# Side-chain replacements in a minibinder for a DUF4258 protein

The target was a DUF4258 domain-containing protein from Pseudomonadota, and the sequence used may represent a single domain of it. Its site spanned a helical segment, a set of strands and a loop near the C-terminus. The binder was a helical minibinder of 93 residues. Every structure and binding outcome described here was computed, and none was tested by experiment.

Target sequence: MTTWESQRFGKRVQLTHHAVDRMAQRHLDHADLEDLIETGSVKQKDSEHWWIFKHFPRRDDNLVRAAVLAREALIIKTIMTHWEERDG

Starting binder sequence: ESILDRFRRLFRRYGVSPRNAENILDIVADFFKEARRLGASRREQRRLADEFLRALERILRRDPNALFELVMKLFDLMDERLEEIRERARRRQ

In the starting model, binder helix 2 lay along the target's helical residues H18, R22 and R26 and reached its loop at T81 to E84. Binder helix 4 covered the target's strands around K45, H49, W51 and K77. All replacements were made in the binder, and each variant was compared with the parent sequence, meaning the best design up to that point.

## I27T

I27T was predicted to bind much worse than the parent sequence. The isoleucine, in helix 2, had packed against the target's H18 and T78, whereas the threonine variant could not be docked with confidence. A smaller, more polar side chain probably covered this patch less well.

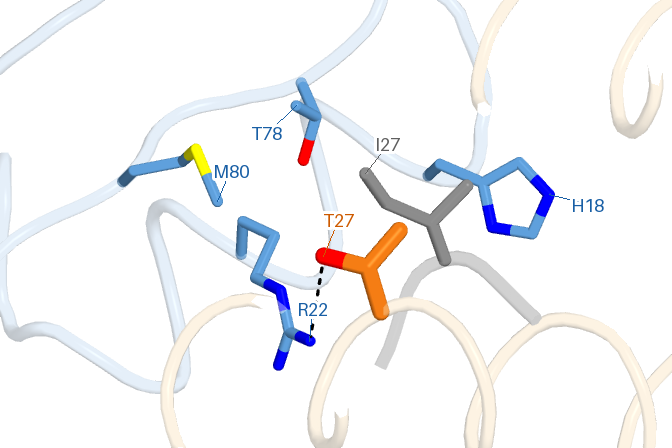
Binder replacement I27T near target H18, R22, T78 and M80, with the old side chain in gray, the new one in orange and target residues in blue. In every panel, a dashed line is a polar contact in that particular model; some don't hold up in repeat predictions, and the text doesn't count them.

## R19W and V71Y

Together, R19W and V71Y came out behind in the prediction. R19 in helix 2 had rested on the target's H82 and E84, and V71 in helix 4 on its W51 and M80. No reliable complex emerged, and although either large ring might have crowded the interface, their effects could not be separated.

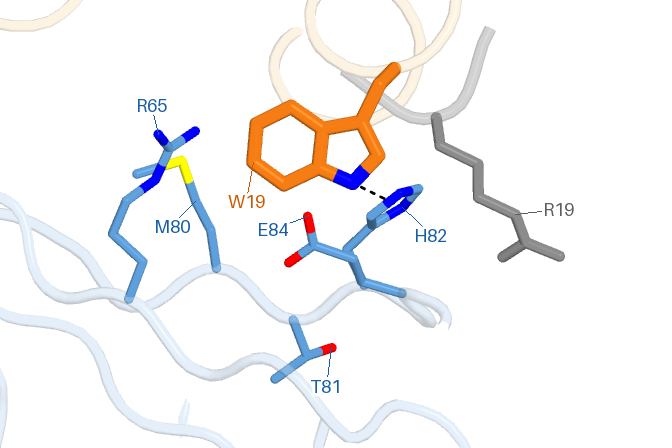
Binder replacement R19W with target R65, M80, T81, H82 and E84.

## N20Q

N20Q scored below the parent sequence. The asparagine, in helix 2, had packed on target W83 and E84 and hydrogen-bonded to the E84 backbone. Glutamine touched W83 and D87 but lost that bond, and the binder's S17 also lost its bond to E84. The extra methylene apparently carried the amide out of register with the loop.

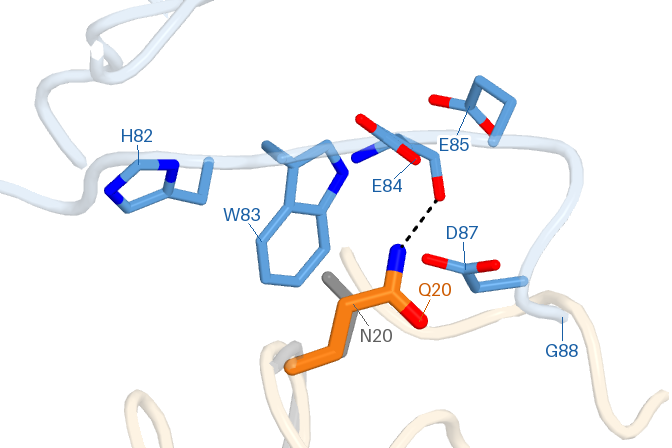
Binder replacement N20Q beside the target segment from H82 to G88.

## N65D

N65D was predicted to be neutral. This binder loop residue exchanged packing on target D87 for packing and a salt bridge with R86, while binder V71 lost touch with target M80. The new charge pair brought no net gain, so the replacement was not retained.

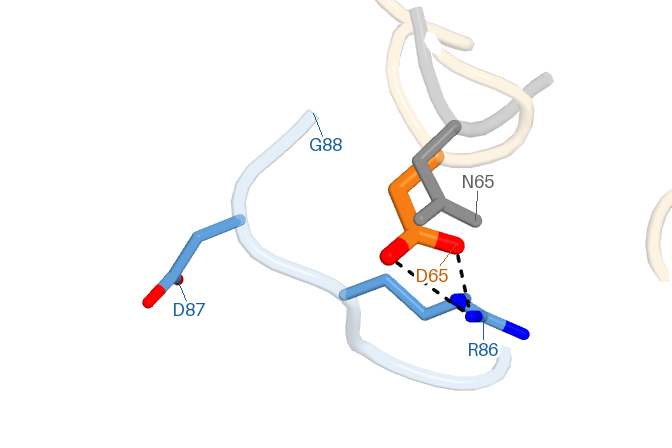
Binder replacement N65D with target R86, D87 and G88.

## N23R

N23R was computed to be highly unfavorable. N23, in helix 2, had hydrogen-bonded to the target's R26 and T81 backbone while packing against M80 and W83. The variant had no dependable binding geometry. Arginine was probably too long for this space, and it would also have brought a positive charge close to target R26.

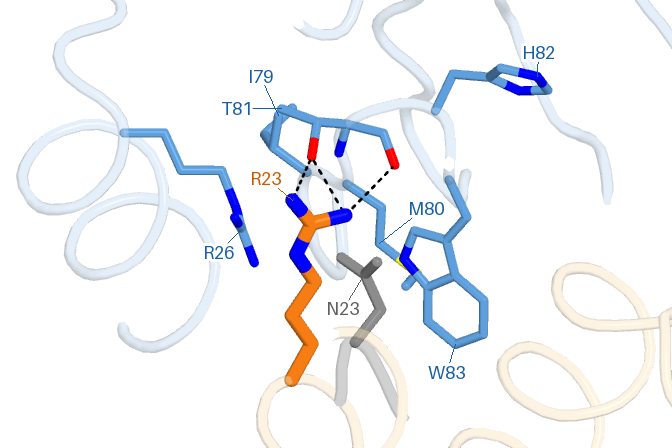
Binder replacement N23R with target R26 and I79 to W83.

## N20D

N20D came out far behind in the prediction, and its placement on the target was uncertain. Aspartate is nearly the same size as asparagine but lacks the amide group's hydrogen-bond donor. It may therefore have forfeited the bond to the target's E84 backbone while adding negative charge beside an acidic side chain.

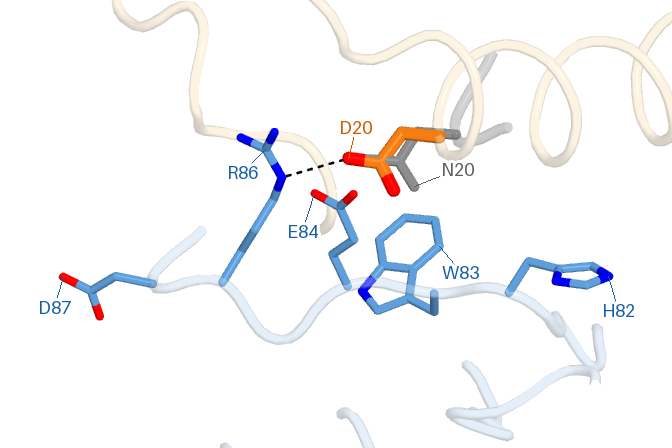
Binder replacement N20D with target H82, W83, E84, R86 and D87.

## V71F

V71F was predicted to be strongly deleterious. The valine had sat against target W51 and M80, and no trustworthy complex was obtained with phenylalanine. Both side chains are hydrophobic, so size and shape were the likelier problem, in keeping with the earlier variant that had tyrosine here.

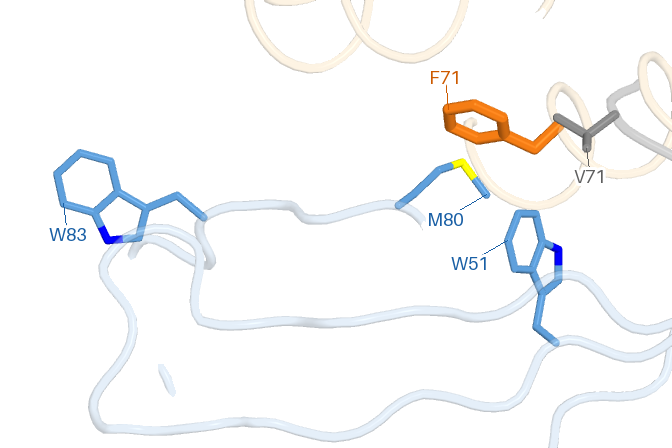
Binder replacement V71F with target W51, M80 and W83.

## I24A and F75L

The combination of I24A and F75L was predicted to bind worse. I24 in helix 2 had only grazed target W83, whereas F75 in helix 4 had packed on target K77 and T78. Both replacements removed nonpolar bulk, which could have loosened the interface or the binder's own core. The model was too uncertain to show which mattered.

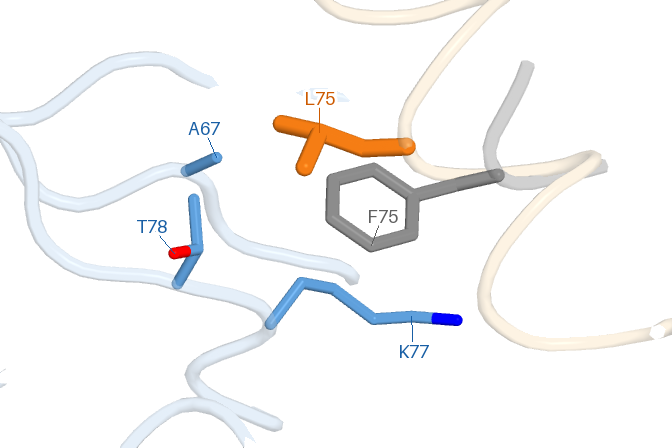
Binder replacement F75L with target A67, K77 and T78.

## N20V

N20V scored below the parent sequence. Valine still packed on target W83, but it lost contact with E84 and had no polar group to bond to that backbone. The binder's N23 and E69 also lost their packing on target W83 and K45, respectively. Nonpolar contact alone seemed a poor substitute for the amide.

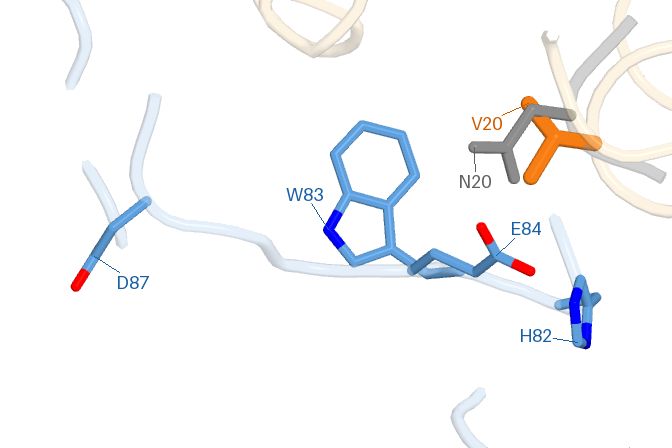
Binder replacement N20V with target H82, W83, E84 and D87.

## N23W

With N23W, the binder was predicted to bind much worse and could not be positioned reliably. An indole ring would be unlikely to reproduce asparagine's hydrogen bonds to target R26 and T81. Since arginine had fared similarly, the space beside target M80 and W83 appeared to suit a compact polar residue.

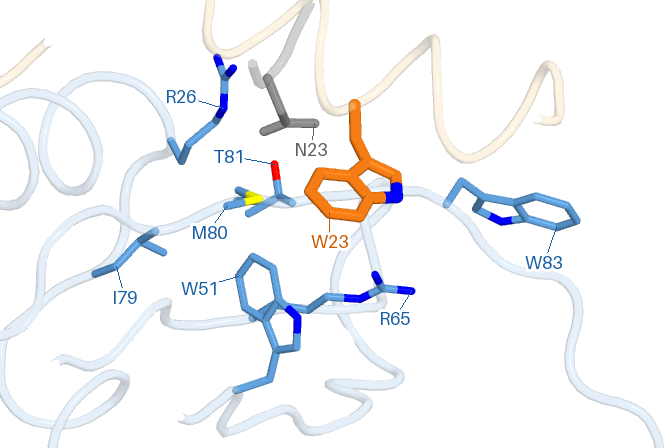
Binder replacement N23W with target R26, W51, R65, M80, T81 and W83.

## I24Q and M72Q

I24Q with M72Q was computed to be very unfavorable, leaving the binding mode unresolved. I24 had made only marginal contact with target W83, but M72 in helix 4 had packed on target H49, W50 and A67. Polar amides may have disrupted that packing or the binder's fold, and neither replacement was examined alone.

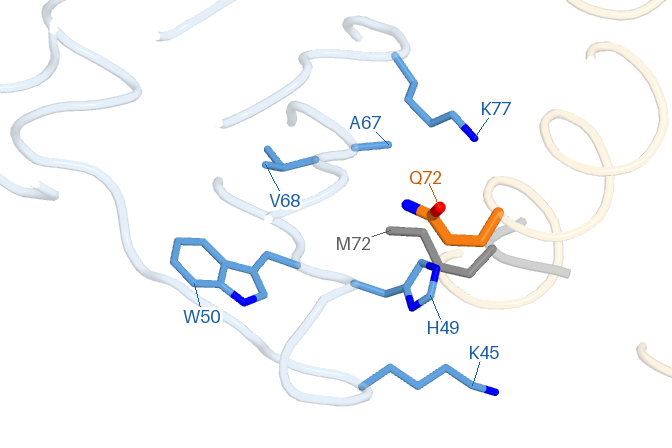
Binder replacement M72Q with target K45, H49, W50, A67, V68 and K77.

## N20D and N65W

N20D paired with N65W scored far below the parent sequence. The two asparagines had contacted the target loop, at W83 and E84 and at D87 respectively, and the variant gave no credible complex. N20D had already caused a large predicted loss alone, so little could be learned about the tryptophan.

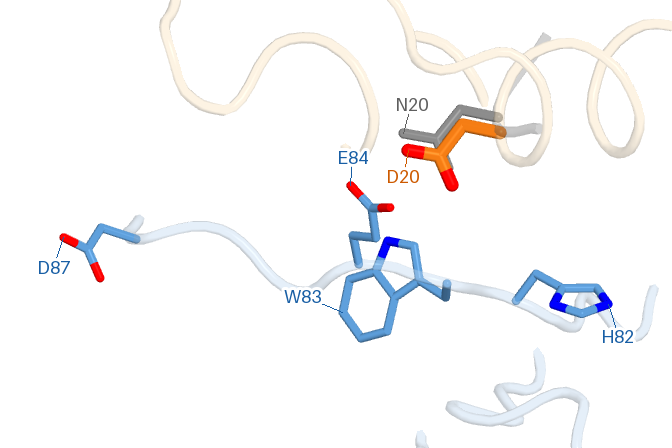
Binder replacement N20D with target H82, W83, E84 and D87.

## N20W and D30Y

N20W and D30Y were jointly predicted to be strongly deleterious, with no well-defined arrangement on the target. They removed polar residues from two separate parts of helix 2: N20 had bonded to the target's E84 backbone, and D30 had hydrogen-bonded to target H18 and formed a salt bridge with R22. Either loss, or the added aromatic bulk, could have been responsible.

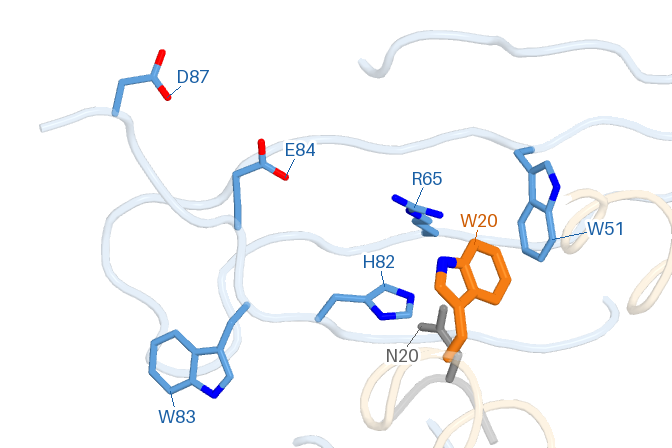
Binder replacement N20W with target W51, R65, H82, W83, E84 and D87.

## N20Q and L67I

The variant carrying N20Q and L67I came out behind in the prediction. N20 and L67, the latter in helix 4, had both packed on target W83. Glutamine alone had been unfavorable, and adding the beta-branched isoleucine did not rescue it. This time the position of the binder was also in doubt.

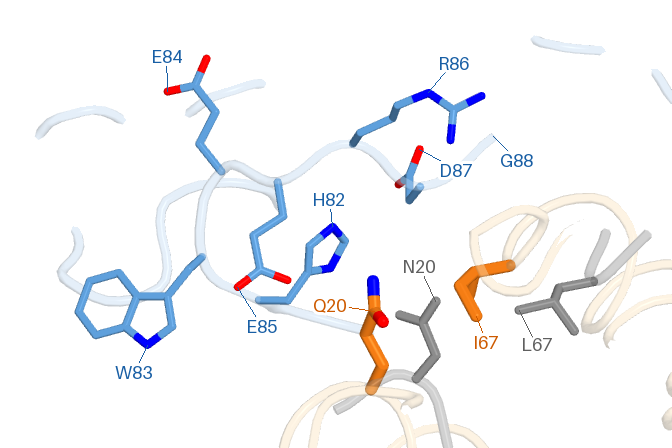
Binder replacements N20Q and L67I beside target H82 to G88.

## D30E and D76E

D30E with D76E scored about level with the parent sequence. In helix 2, E30 kept its packing on target H18 but lost the hydrogen bond to it and the salt bridge to R22, while escaping the like charge of D21. In helix 4, D76 had scarcely reached target H49, and the longer E76 formed a salt bridge with K45. These gains and losses, along with some shifts in nearby packing, may have cancelled, and neither replacement was kept.

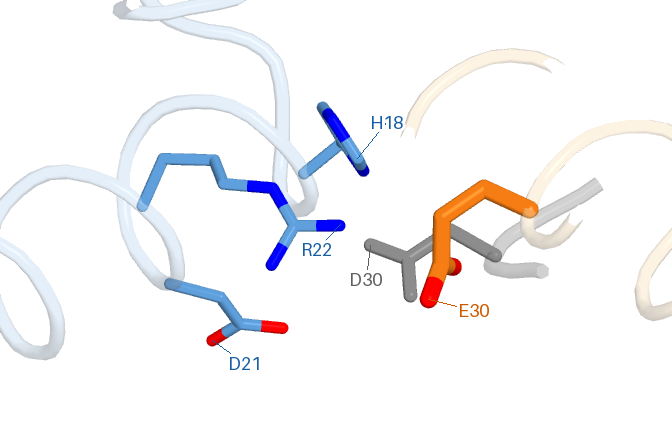
Binder replacement D30E with target H18, D21 and R22.

## M72F

M72F was predicted to bind better. Phenylalanine preserved the methionine's contacts with target H49, W50 and A67 and extended them to W51 and V68, although binder V71 lost contact with target M80. A broad, rigid, nonpolar ring probably filled this part of the strand surface more completely. The variant became the new parent sequence.

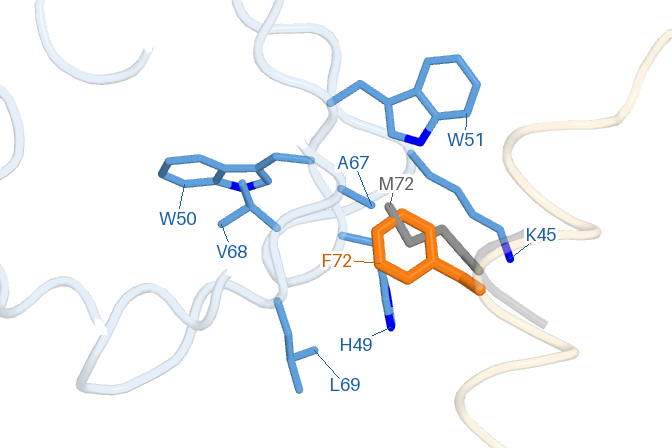
Binder replacement M72F with target K45, H49, W50, W51, A67 and V68.

## F68Y and F72R

F68Y combined with F72R came out far behind the new parent sequence in the prediction. F68, in helix 4, had packed across target K43 to K45 and H49 to W51. Tyrosine kept K45, H49 and W51 and added a hydrogen bond to the H49 backbone. R72 formed a salt bridge with target D46 but retained only H49 from the phenylalanine's packing. The new polar bonds apparently did not repay the lost packing, though the cost could not be divided between the replacements.

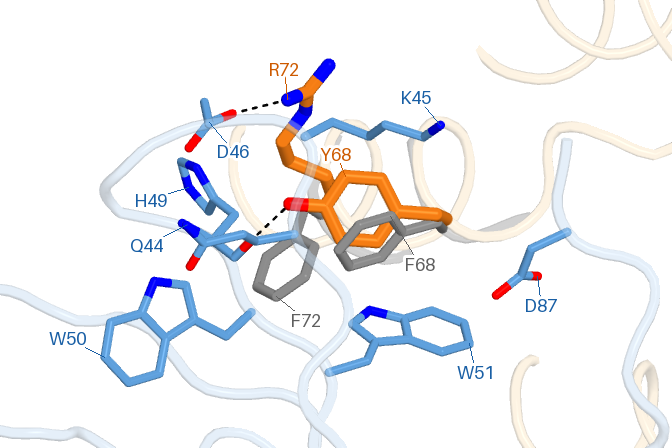
Binder replacements F68Y and F72R with target Q44, K45, D46, H49, W50 and W51.

## N20V and F72Y

N20V with F72Y was computed to be unfavorable. V20 again touched only target W83, and the bond from binder S17 to target E84 disappeared. Y72 kept most of the ring's packing and hydrogen-bonded to the backbone of target W50 and V68. Because N20V had been deleterious on the earlier parent sequence, it might account for the result, leaving the tyrosine's own effect unknown.

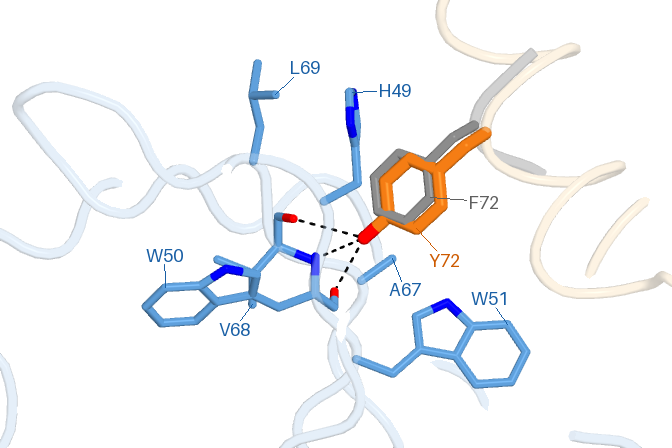
Binder replacement F72Y with target H49, W50, W51, A67, V68 and L69.

## R19N and F68D

R19N together with F68D was predicted to bind much better. In the parent sequence, R19 had packed on target H82 and E84 and hydrogen-bonded to H82, whereas N19 packed on H82 and bonded to E84. D68 gave up most of the phenylalanine's packing, keeping target W51, but formed salt bridges with K43 and R65. Binder V71 also regained contact with target M80. A short carboxylate plausibly complemented this basic patch better than a ring, but neither replacement was isolated, so the gain belonged to the pair. Both were retained.

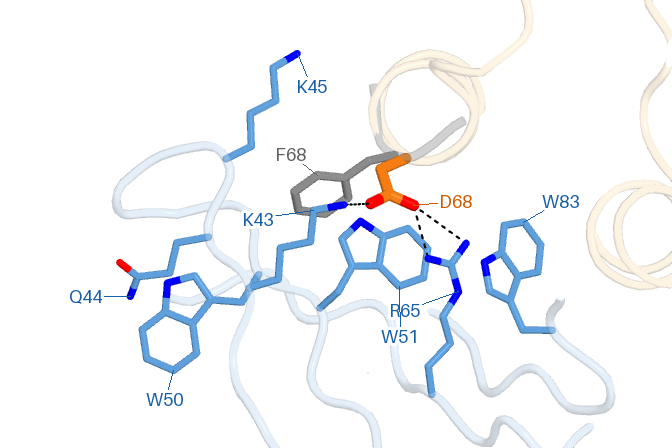
Binder replacement F68D with target K43, K45, W51, R65 and W83.

## The resulting design and the target's preferences

The best design carried R19N, F68D and M72F. It was predicted to bind far better than the starting binder, and its interface was modelled with confidence.

Final binder sequence: ESILDRFRRLFRRYGVSPNNAENILDIVADFFKEARRLGASRREQRRLADEFLRALERILRRDPNALDELVFKLFDLMDERLEEIRERARRRQ

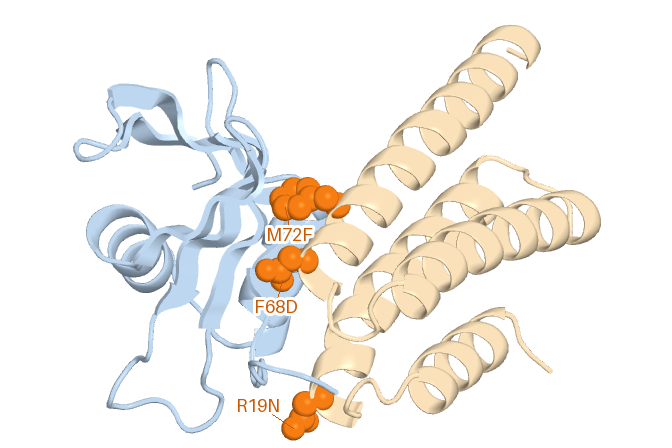
The whole final complex, with the target in pale blue, the binder in pale orange and the side chains that differ from the start as orange spheres.

Along binder helix 2, the predictions favored compact, neutral amides at positions 20 and 23, able to bond to the target's loop backbone at E84 and T81. Every variant altering either asparagine scored below its parent sequence. At binder position 27, isoleucine against target H18 was preferred to threonine. Binder D26 and D30 paired with target R26 and R22 in the final model, as did binder D79 with target K77, although none was tested alone.

Along helix 4, the predictions favored nonpolar side chains matched to the available space: a small valine at 71 against target W51 and M80, and phenylalanine at 72 against H49, W51, A67 and V68. Binder L67 and F75 completed the packing. Aspartate at 68, facing target K43 and R65, was favored in combination with asparagine at 19.

The predictions argued against bulky residues at binder positions 23 and 71, against negative charge at 20 and, less directly, against glutamine or arginine at 72. A new salt bridge was no guarantee of better predicted binding, particularly where existing packing or hydrogen bonds were given up elsewhere.